The target is the HicB-like antitoxin of toxin-antitoxin system domain-containing protein from unclassified Bacteroidales, possibly a single domain of it.

Target sequence: MEKVLVEISYTGNNYCAHAPVLQGCVSTGTTLDEMKENIAEAIAFHVEGSLKDNDPVPDVFKGEYELEFKLSVEALLNTYSDILTKTAYTGLPISM

Starting nanobody, numbered sequentially along the chain: QVQLQESGGGLVQAGGSLRVSCAASGRTLSDFITAWFRQAPGKEREFLAAMNSSEVTRYGDSVRGRFTISRDYAKNSVDLQLDGLRPEDTAVYYCAASESNYAIRNPELYDYWGQGTQVTVSS

In silico complex, binder last:
Amino acid sequence: MEKVLVEISYTGNNYCAHAPVLQGCVSTGTTLDEMKENIAEAIAFHVEGSLKDNDPVPDVFKGEYELEFKLSVEALLNTYSDILTKTAYTGLPISM
Amino acid sequence: QVQLQESGGGLVQAGGSLRVSCAASGRTLSDFITAWFRQAPGKEREFLAAMNSSEVTRYGDSVRGRFTISRDYAKNSVDLQLDGLRPEDTAVYYCAASESNYAIRNPELYDYWGQGTQVTVSS
């Protein structure tokens, strides 16, 4: 199964993703999961259109493929901060 | 550099149908990803449908099977057929366009917006 690299960054407000193999392929989301879903859909939408028009696509899309996500340091840190905030919000008891 | 104008909104009874249209001026809509969104009072803008330059389509989960996006090349318009309408479909319906080949559900990726057309569905 071919792997398609998706690079993920964080700007302080949103996650941003791009796929280097596809010029101009970007997407955003407020959560990591939302952003992953959005970029996967955007890639499929573009590739389906290209194949329908008989336009060239990178070879990785000519068979089964999956996305491989590489997160920036900022995106990793924001994901951990979000997990800690959710834990505090759910009211776990503070104990020593 | 493209201007969008929605039309075709109005009052319709539940179970009815309506066709909204988005006409473009300045450039050919076939060069864009085009989409329809809606916004009810007090709610976030909701994705309904998108069509890319190759006529590949995507639909929002709440409207799949009821709404159909299509393009009219002669009128340079993108239309949304609204079938099986329910009172919860009441909203302002917005047309949007993007030069990005990857814009779909995220309204932040759309550069051009119409002013909206009101659709009201009575019980």
């Amino acid at each position: 199964m071919e792997k398609v690299l998706v690079e993920i960054s964080y700007t302080g407000n949103n996650y941003c993703a791009h796929a280097p193999v596809l010029q101009g392929c970007v997407s955003t989301g407020t959560t990591l999961d939302e952003m992953k879903e959005n970029i996967a859909e955007a890639i499929a939408f573009h590739v389906e259109g290209s194949l329908k028009d008989n336009d060239p696509v990178p070879d990785v899309f000519k068979g089964e493929y999956e996305l491989e996500f590489k997160l920036s340091v900022e995106a990793l840190l924001n994901t951990y901060s979000d997990i800690l905030t959710k834990t505090a919000y759910t009211g776990l008891p503070i104990s020593m | 550099q493209v201007q969008l104008q929605e039309s075709g909104g109005g009052l319709v009874q539940a179970g009815g149908s309506l066709r909204v249209s988005c006409a473009a001026s300045g450039r050919t809509l076939s060069d864009f990803i085009t989409a329809w969104f809606r916004q009810a009072p007090g709610k976030e803008r909701e994705f309904l449908a998108a069509m890319n330059s190759s006529e590949v389509t995507r639909y929002g989960d709440s409207v799949r099977g009821r709404f159909t996006i299509s393009r009219d090349y002669a009128k340079n318009s993108v239309d949304l057929q609204l079938d099986g309408l329910r009172p919860e479909d009441t909203a302002v319906y917005y047309c949007a366009a993007s030069e990005s080949n990857y814009a779909i559900r995220n309204p932040e990726l759309y550069d051009y917006w119409g002013q909206g057309t009101q659709v009201t569905v009575s019980s």

All structures and binding outcomes here are computed predictions, not laboratory measurements.

Trial 1 puts A50I and R58N into CDR2 of the starting design, the first template. A50 grazes target F45, while R58 rests on that ring and forms a salt bridge with target E48. If both are introduced, binding is predicted to weaken sharply. No reliable pose emerges. Asparagine lacks arginine's charge and reach, though the bulkier isoleucine could also be responsible.

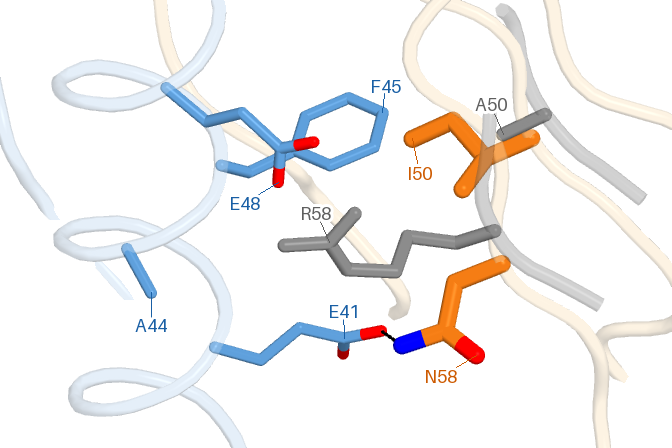
R58N and A50I near target E41, F45 and E48, with old side chains gray, new ones orange and target residues blue. Dashes in these pictures mark polar contacts in a single prediction; a bond that most other predictions lack is treated as absent in the text.

Trial 2 pairs S54G in CDR2 with I104Q in CDR3. S54 hydrogen-bonds to target G49, K52 and D53, and I104 lies against target E41 and F45. Against the template, this variant loses heavily on predicted affinity. Its placement is uncertain. Glycine may loosen the loop, or glutamine may be too polar beside F45.

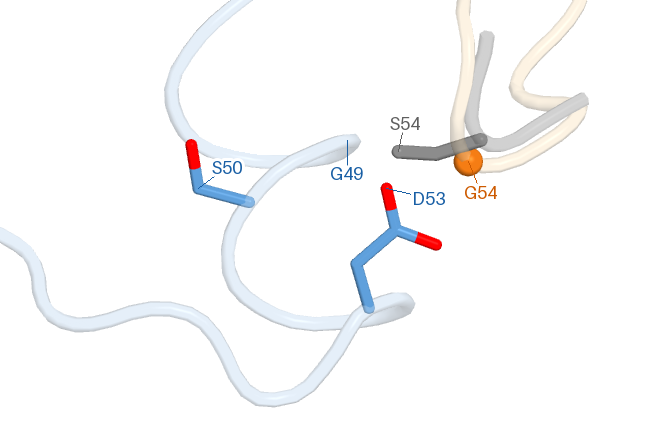
S54G near target G49, S50 and D53.

Trial 3 tries R58K and E108D. R58 contacts target F45 and E48, and E108 in CDR3 hydrogen-bonds to target N14. Assuming the binder acquires both, the modelled complex is far less stable. It has no dependable pose despite keeping both charges, so side-chain shape or reach probably matters at one site or both.

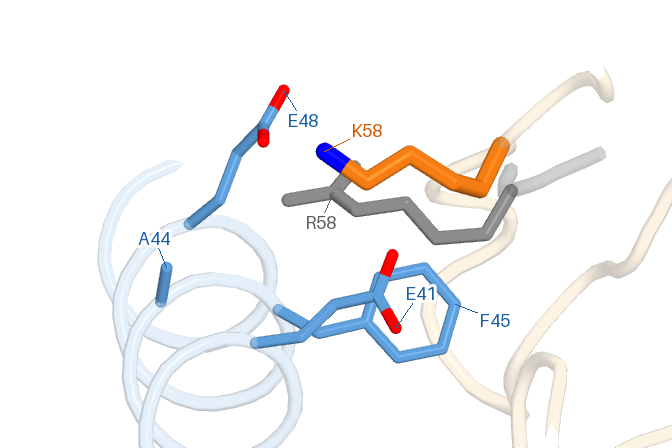
R58K near target E41, F45 and E48.

Trial 4 combines S54A with N106V. S54 makes its hydrogen bonds to target G49, K52 and D53, and N106 in CDR3 makes one to target T28. When these mutations are applied, predicted binding strengthens, and the variant becomes the template. A54 nestles against target G49 and K52, retaining the backbone bond to K52, while V106 meets target N38. Nonpolar packing may be worth more here than polar bonds that compete with water, though neither mutation is tested alone.

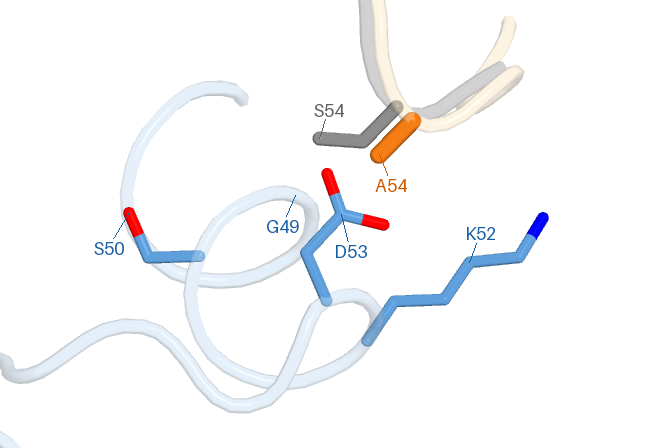
S54A near target G49, K52 and D53.

Trial 5 makes V56Q in CDR2 and R105H in CDR3. V56 sits against target F45 and E48, and R105 forms a salt bridge with target E41. The variant is thought to leave the binder much less able to bind. The model cannot place it with confidence. A compact hydrophobic group and a full positive charge disappear together, and either loss could matter.

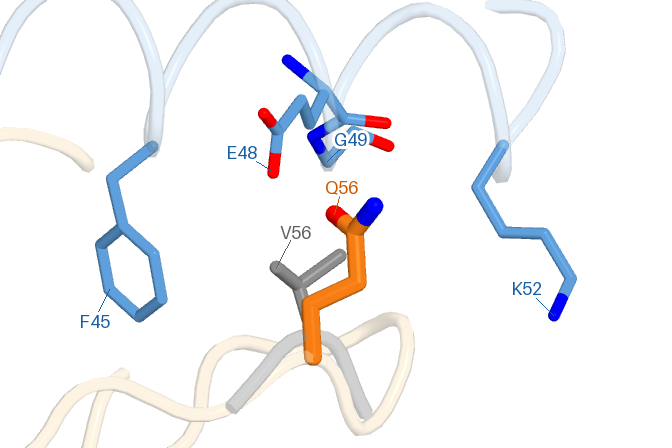
V56Q near target F45, E48, G49 and K52.

Trial 6 tests N101G in CDR3, where the asparagine only brushes target A42, F45 and H46. If it is introduced, predicted binding stays about the same, and the template is kept. G101 still skims F45 and H46, while binder V106 loses target N38. The asparagine side chain seems to contribute little.

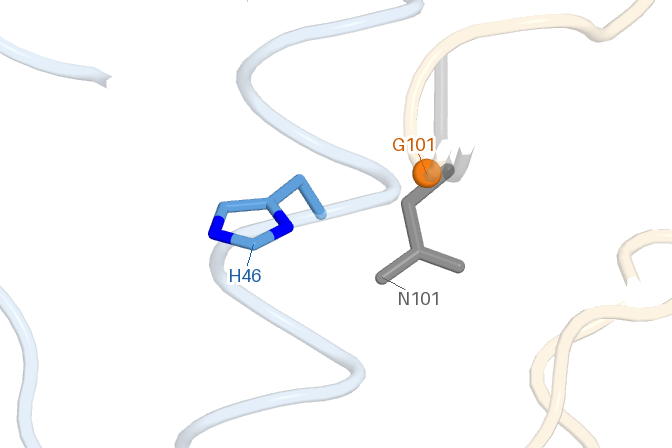
N101G near target H46.

Trial 7 tests I33F in CDR1, where the isoleucine leans on target F45. Against the template, it loses by a wide margin on predicted affinity. F33 holds no lasting contact, and binder Y102 loses target L22, G24 and A42. The ring is probably too large for this space and disturbs the seating of CDR3.

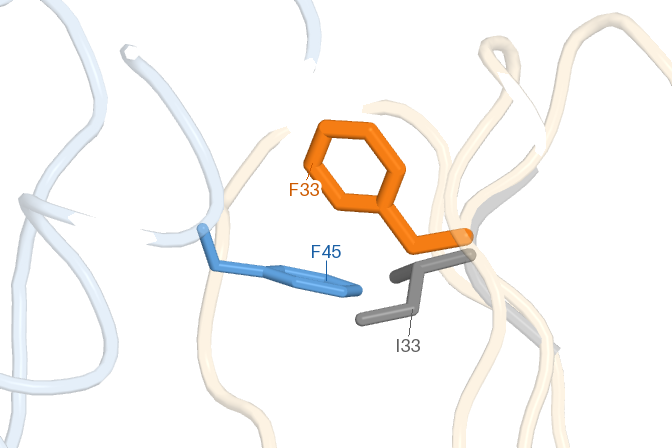
I33F near target F45.

Trial 8 brings together R58L and I104E. Both original residues touch target F45, with R58 also bridging to target E48 and I104 lying against target E41. Assuming both changes, the complex is expected to be much less stable. No convincing pose is found. Losing a positive charge and adding a negative one plausibly suits this acidic helix poorly.

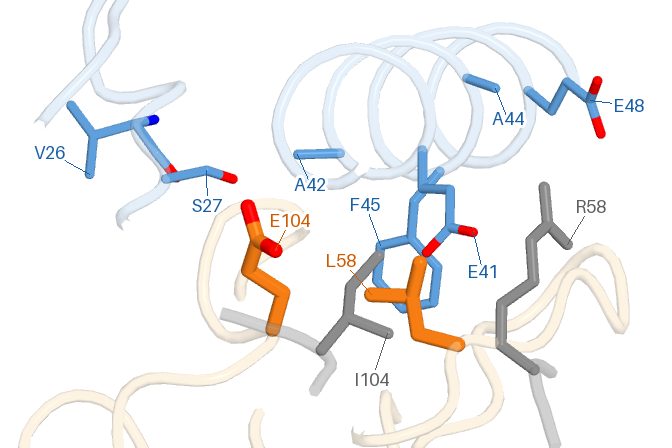
R58L and I104E near target E41, A42, F45 and E48.

Trial 9 tests I33V, taking one carbon from the isoleucine that contacts target F45. When it is applied, computed binding strengthens, and this becomes the template. V33 still touches F45, and binder N101 now packs against target H46. The smaller branched side chain may let the neighbouring loop settle closer.

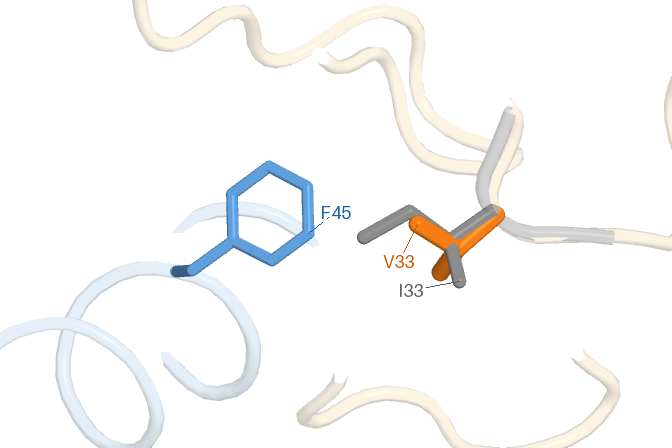
I33V near target F45.

Trial 10 makes A103S and I104L in CDR3. A103 has no consistent target contact, while I104 touches target E41 and F45. The pair is thought to leave the binder less able to bind, so it is dropped. L104 keeps both partners, S103 grazes F45, and binder R105 shifts its packing from target N38 to E41. These small differences do not clearly explain the decline.

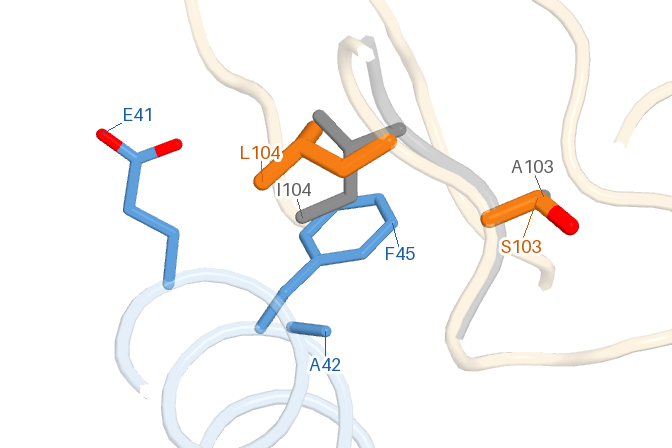
A103S and I104L near target E41, A42 and F45.

Trial 11 combines V33W and V56H. Both valines touch target F45, and V56 also meets target E48. If both are introduced, binding is predicted to fall steeply. No trustworthy pose results. The larger rings may crowd F45, which would agree with the effect of phenylalanine at binder position 33.

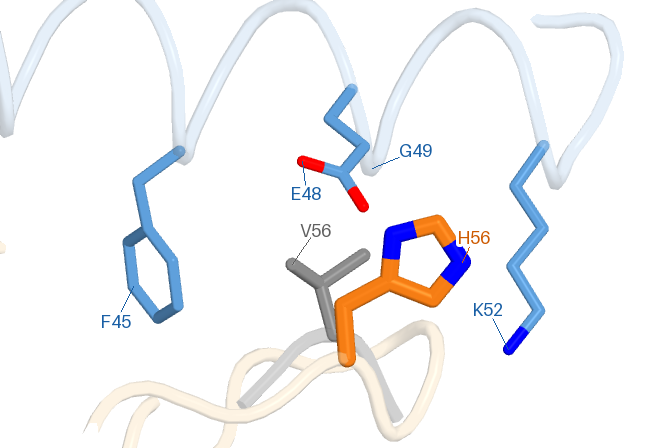
V56H, with the variant laid onto the earlier design's pose, near target F45, E48, G49 and K52.

Trial 12 pairs A50G with R58L. A50 lightly touches target F45, and R58 engages target F45 and E48. Against the template, the variant falls far behind on predicted affinity. Its pose is unresolved. Leucine cannot replace the salt bridge, and glycine may additionally weaken the binder's local structure.

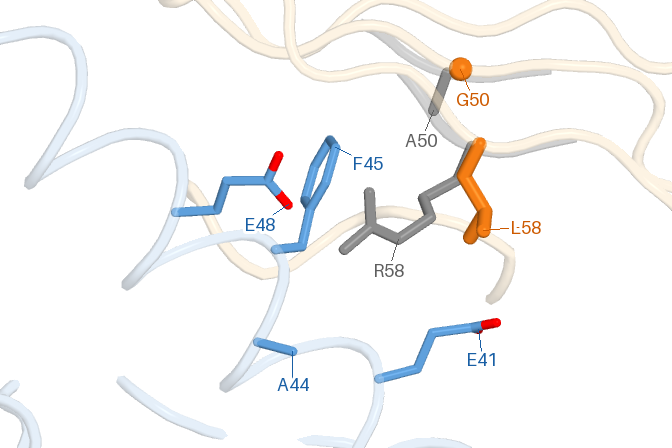
A50G and R58L near target E41, F45 and E48.

Trial 13 tests S100P, at a CDR3 serine with no stable target contact. Assuming the binder acquires it, the modelled complex is far less stable. P100 has no steady partner either, but binder N101 loses target H46 and binder R105 loses target N38. Proline's rigid backbone probably reshapes the loop that presents them.

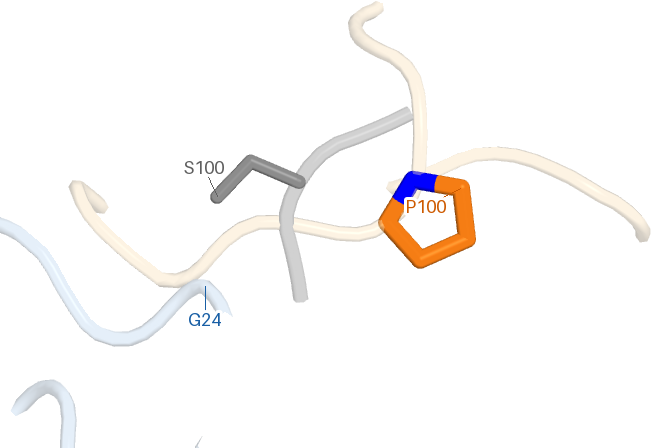
S100P near target G24.

Trial 14 makes V56H and R58H, at two residues that both contact target F45 and E48. When these are applied, binding should weaken greatly, according to the model. No pose is well defined. Histidine is bulkier than valine, and shorter and usually less charged than arginine, so it may be a poor substitute for either.

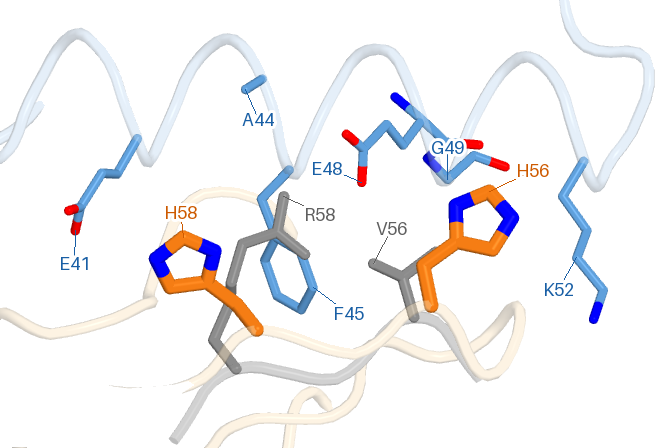
V56H and R58H near target F45, E48 and G49.

Trial 15 tests V33A, at the valine resting on target F45. It is thought to leave the binder less able to bind, and the template stands. A33 no longer holds F45. Binder N101 and R105 lose target H46 and N38 respectively, although binder L109 gains target S27. Alanine seems too small for a space that phenylalanine apparently overfills.

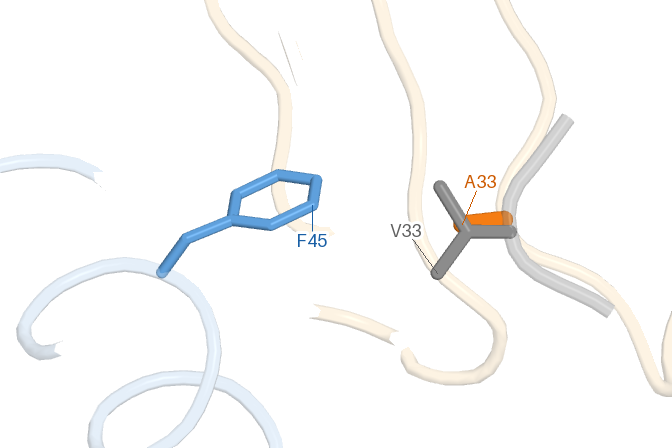
V33A near target F45.

Trial 16 combines S53T in CDR2 with E108R. Binder S53 only grazes target D53, and E108 grazes target T28. If both are introduced, predicted binding weakens. T53 remains marginal, R108 brushes target N14, and binder R105 loses target N38. Such faint contacts leave the cause unclear.

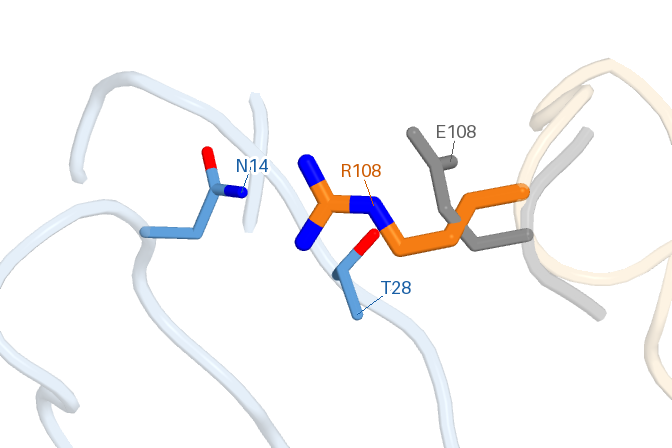
E108R near target N14 and T28.

Trial 17 pairs V56S with S100R. V56 lies against target F45 and E48, while S100 has no regular partner. Against the template, the variant loses badly on predicted affinity. S56 keeps F45 and hydrogen-bonds to E48, and R100 finds no steady contact. Binder S53 gains a hydrogen bond to target D53 and R58 a salt bridge to target E41, but A54 loses its G49 packing and K52 backbone bond, and R105 loses target N38. The new polar bonds apparently cannot repay the disturbed fit.

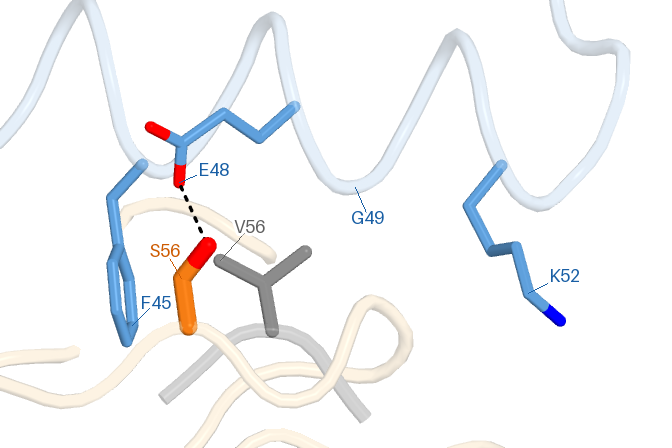
V56S near target F45, E48, G49 and K52.

Trial 18 combines N101G with I104T. N101 now rests on target H46, and I104 on target E41 and F45. Assuming the binder acquires both, the complex is predicted to be more stable, and both are carried forward. T104 keeps both partners and adds a hydrogen bond to E41, against which binder R105 now also packs. G101 only skims F45 and H46. Threonine offers a hydroxyl while keeping isoleucine's branching, a plausible source of the gain since N101G was neutral on an earlier template, but it is never tested alone.

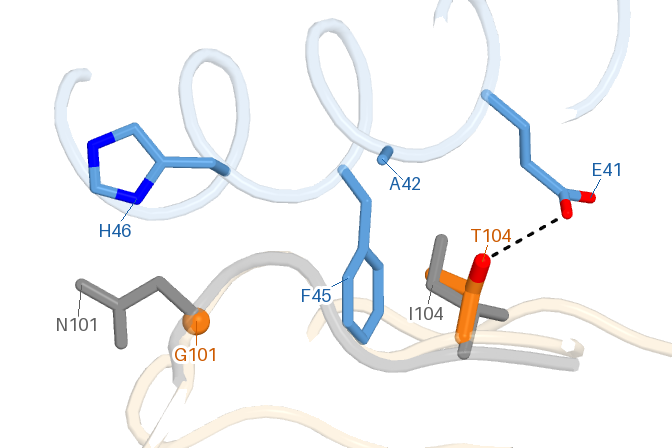
N101G and I104T near target E41, F45 and H46.

The best design overall carries I33V, S54A, N101G, I104T and N106V. It is predicted to bind far better than the start, with a confidently modelled interface.

Final sequence: QVQLQESGGGLVQAGGSLRVSCAASGRTLSDFVTAWFRQAPGKEREFLAAMNSAEVTRYGDSVRGRFTISRDYAKNSVDLQLDGLRPEDTAVYYCAASESGYATRVPELYDYWGQGTQVTVSS

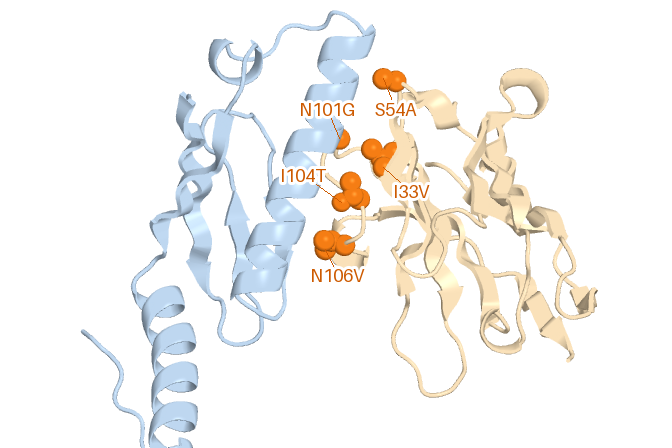
The whole final complex, with the target pale blue, the binder pale orange and side chains that differ from the start as orange spheres.

The predictions favor a binder that closely surrounds target F45, using V33, N52, V56, R58 and T104. Position 33 prefers a medium-small branched side chain, with valine ahead of isoleucine, alanine and phenylalanine. Valine is also favored at 56, and small, branched threonine suits 104, between target F45 and E41. Binder R58 and R105 supply long, positive side chains for target E48 and E41. Every replacement of V56 or either arginine fares much worse, though always alongside a second mutation.

Binder N52 hydrogen-bonds to the backbone of target F45, and Y102 spreads its ring over target L22, G24, C25, A42, I43 and H46, hydrogen-bonding to H46. Neither is varied, so their importance is inferred from contacts. At the edges, the favored combination is nonpolar A54 against target G49 and K52 with V106 against target N38. The predictions argue against large rings crowding F45, loss of positive charge facing the glutamates, proline at binder position 100, and extra polar bonds gained at the expense of close packing.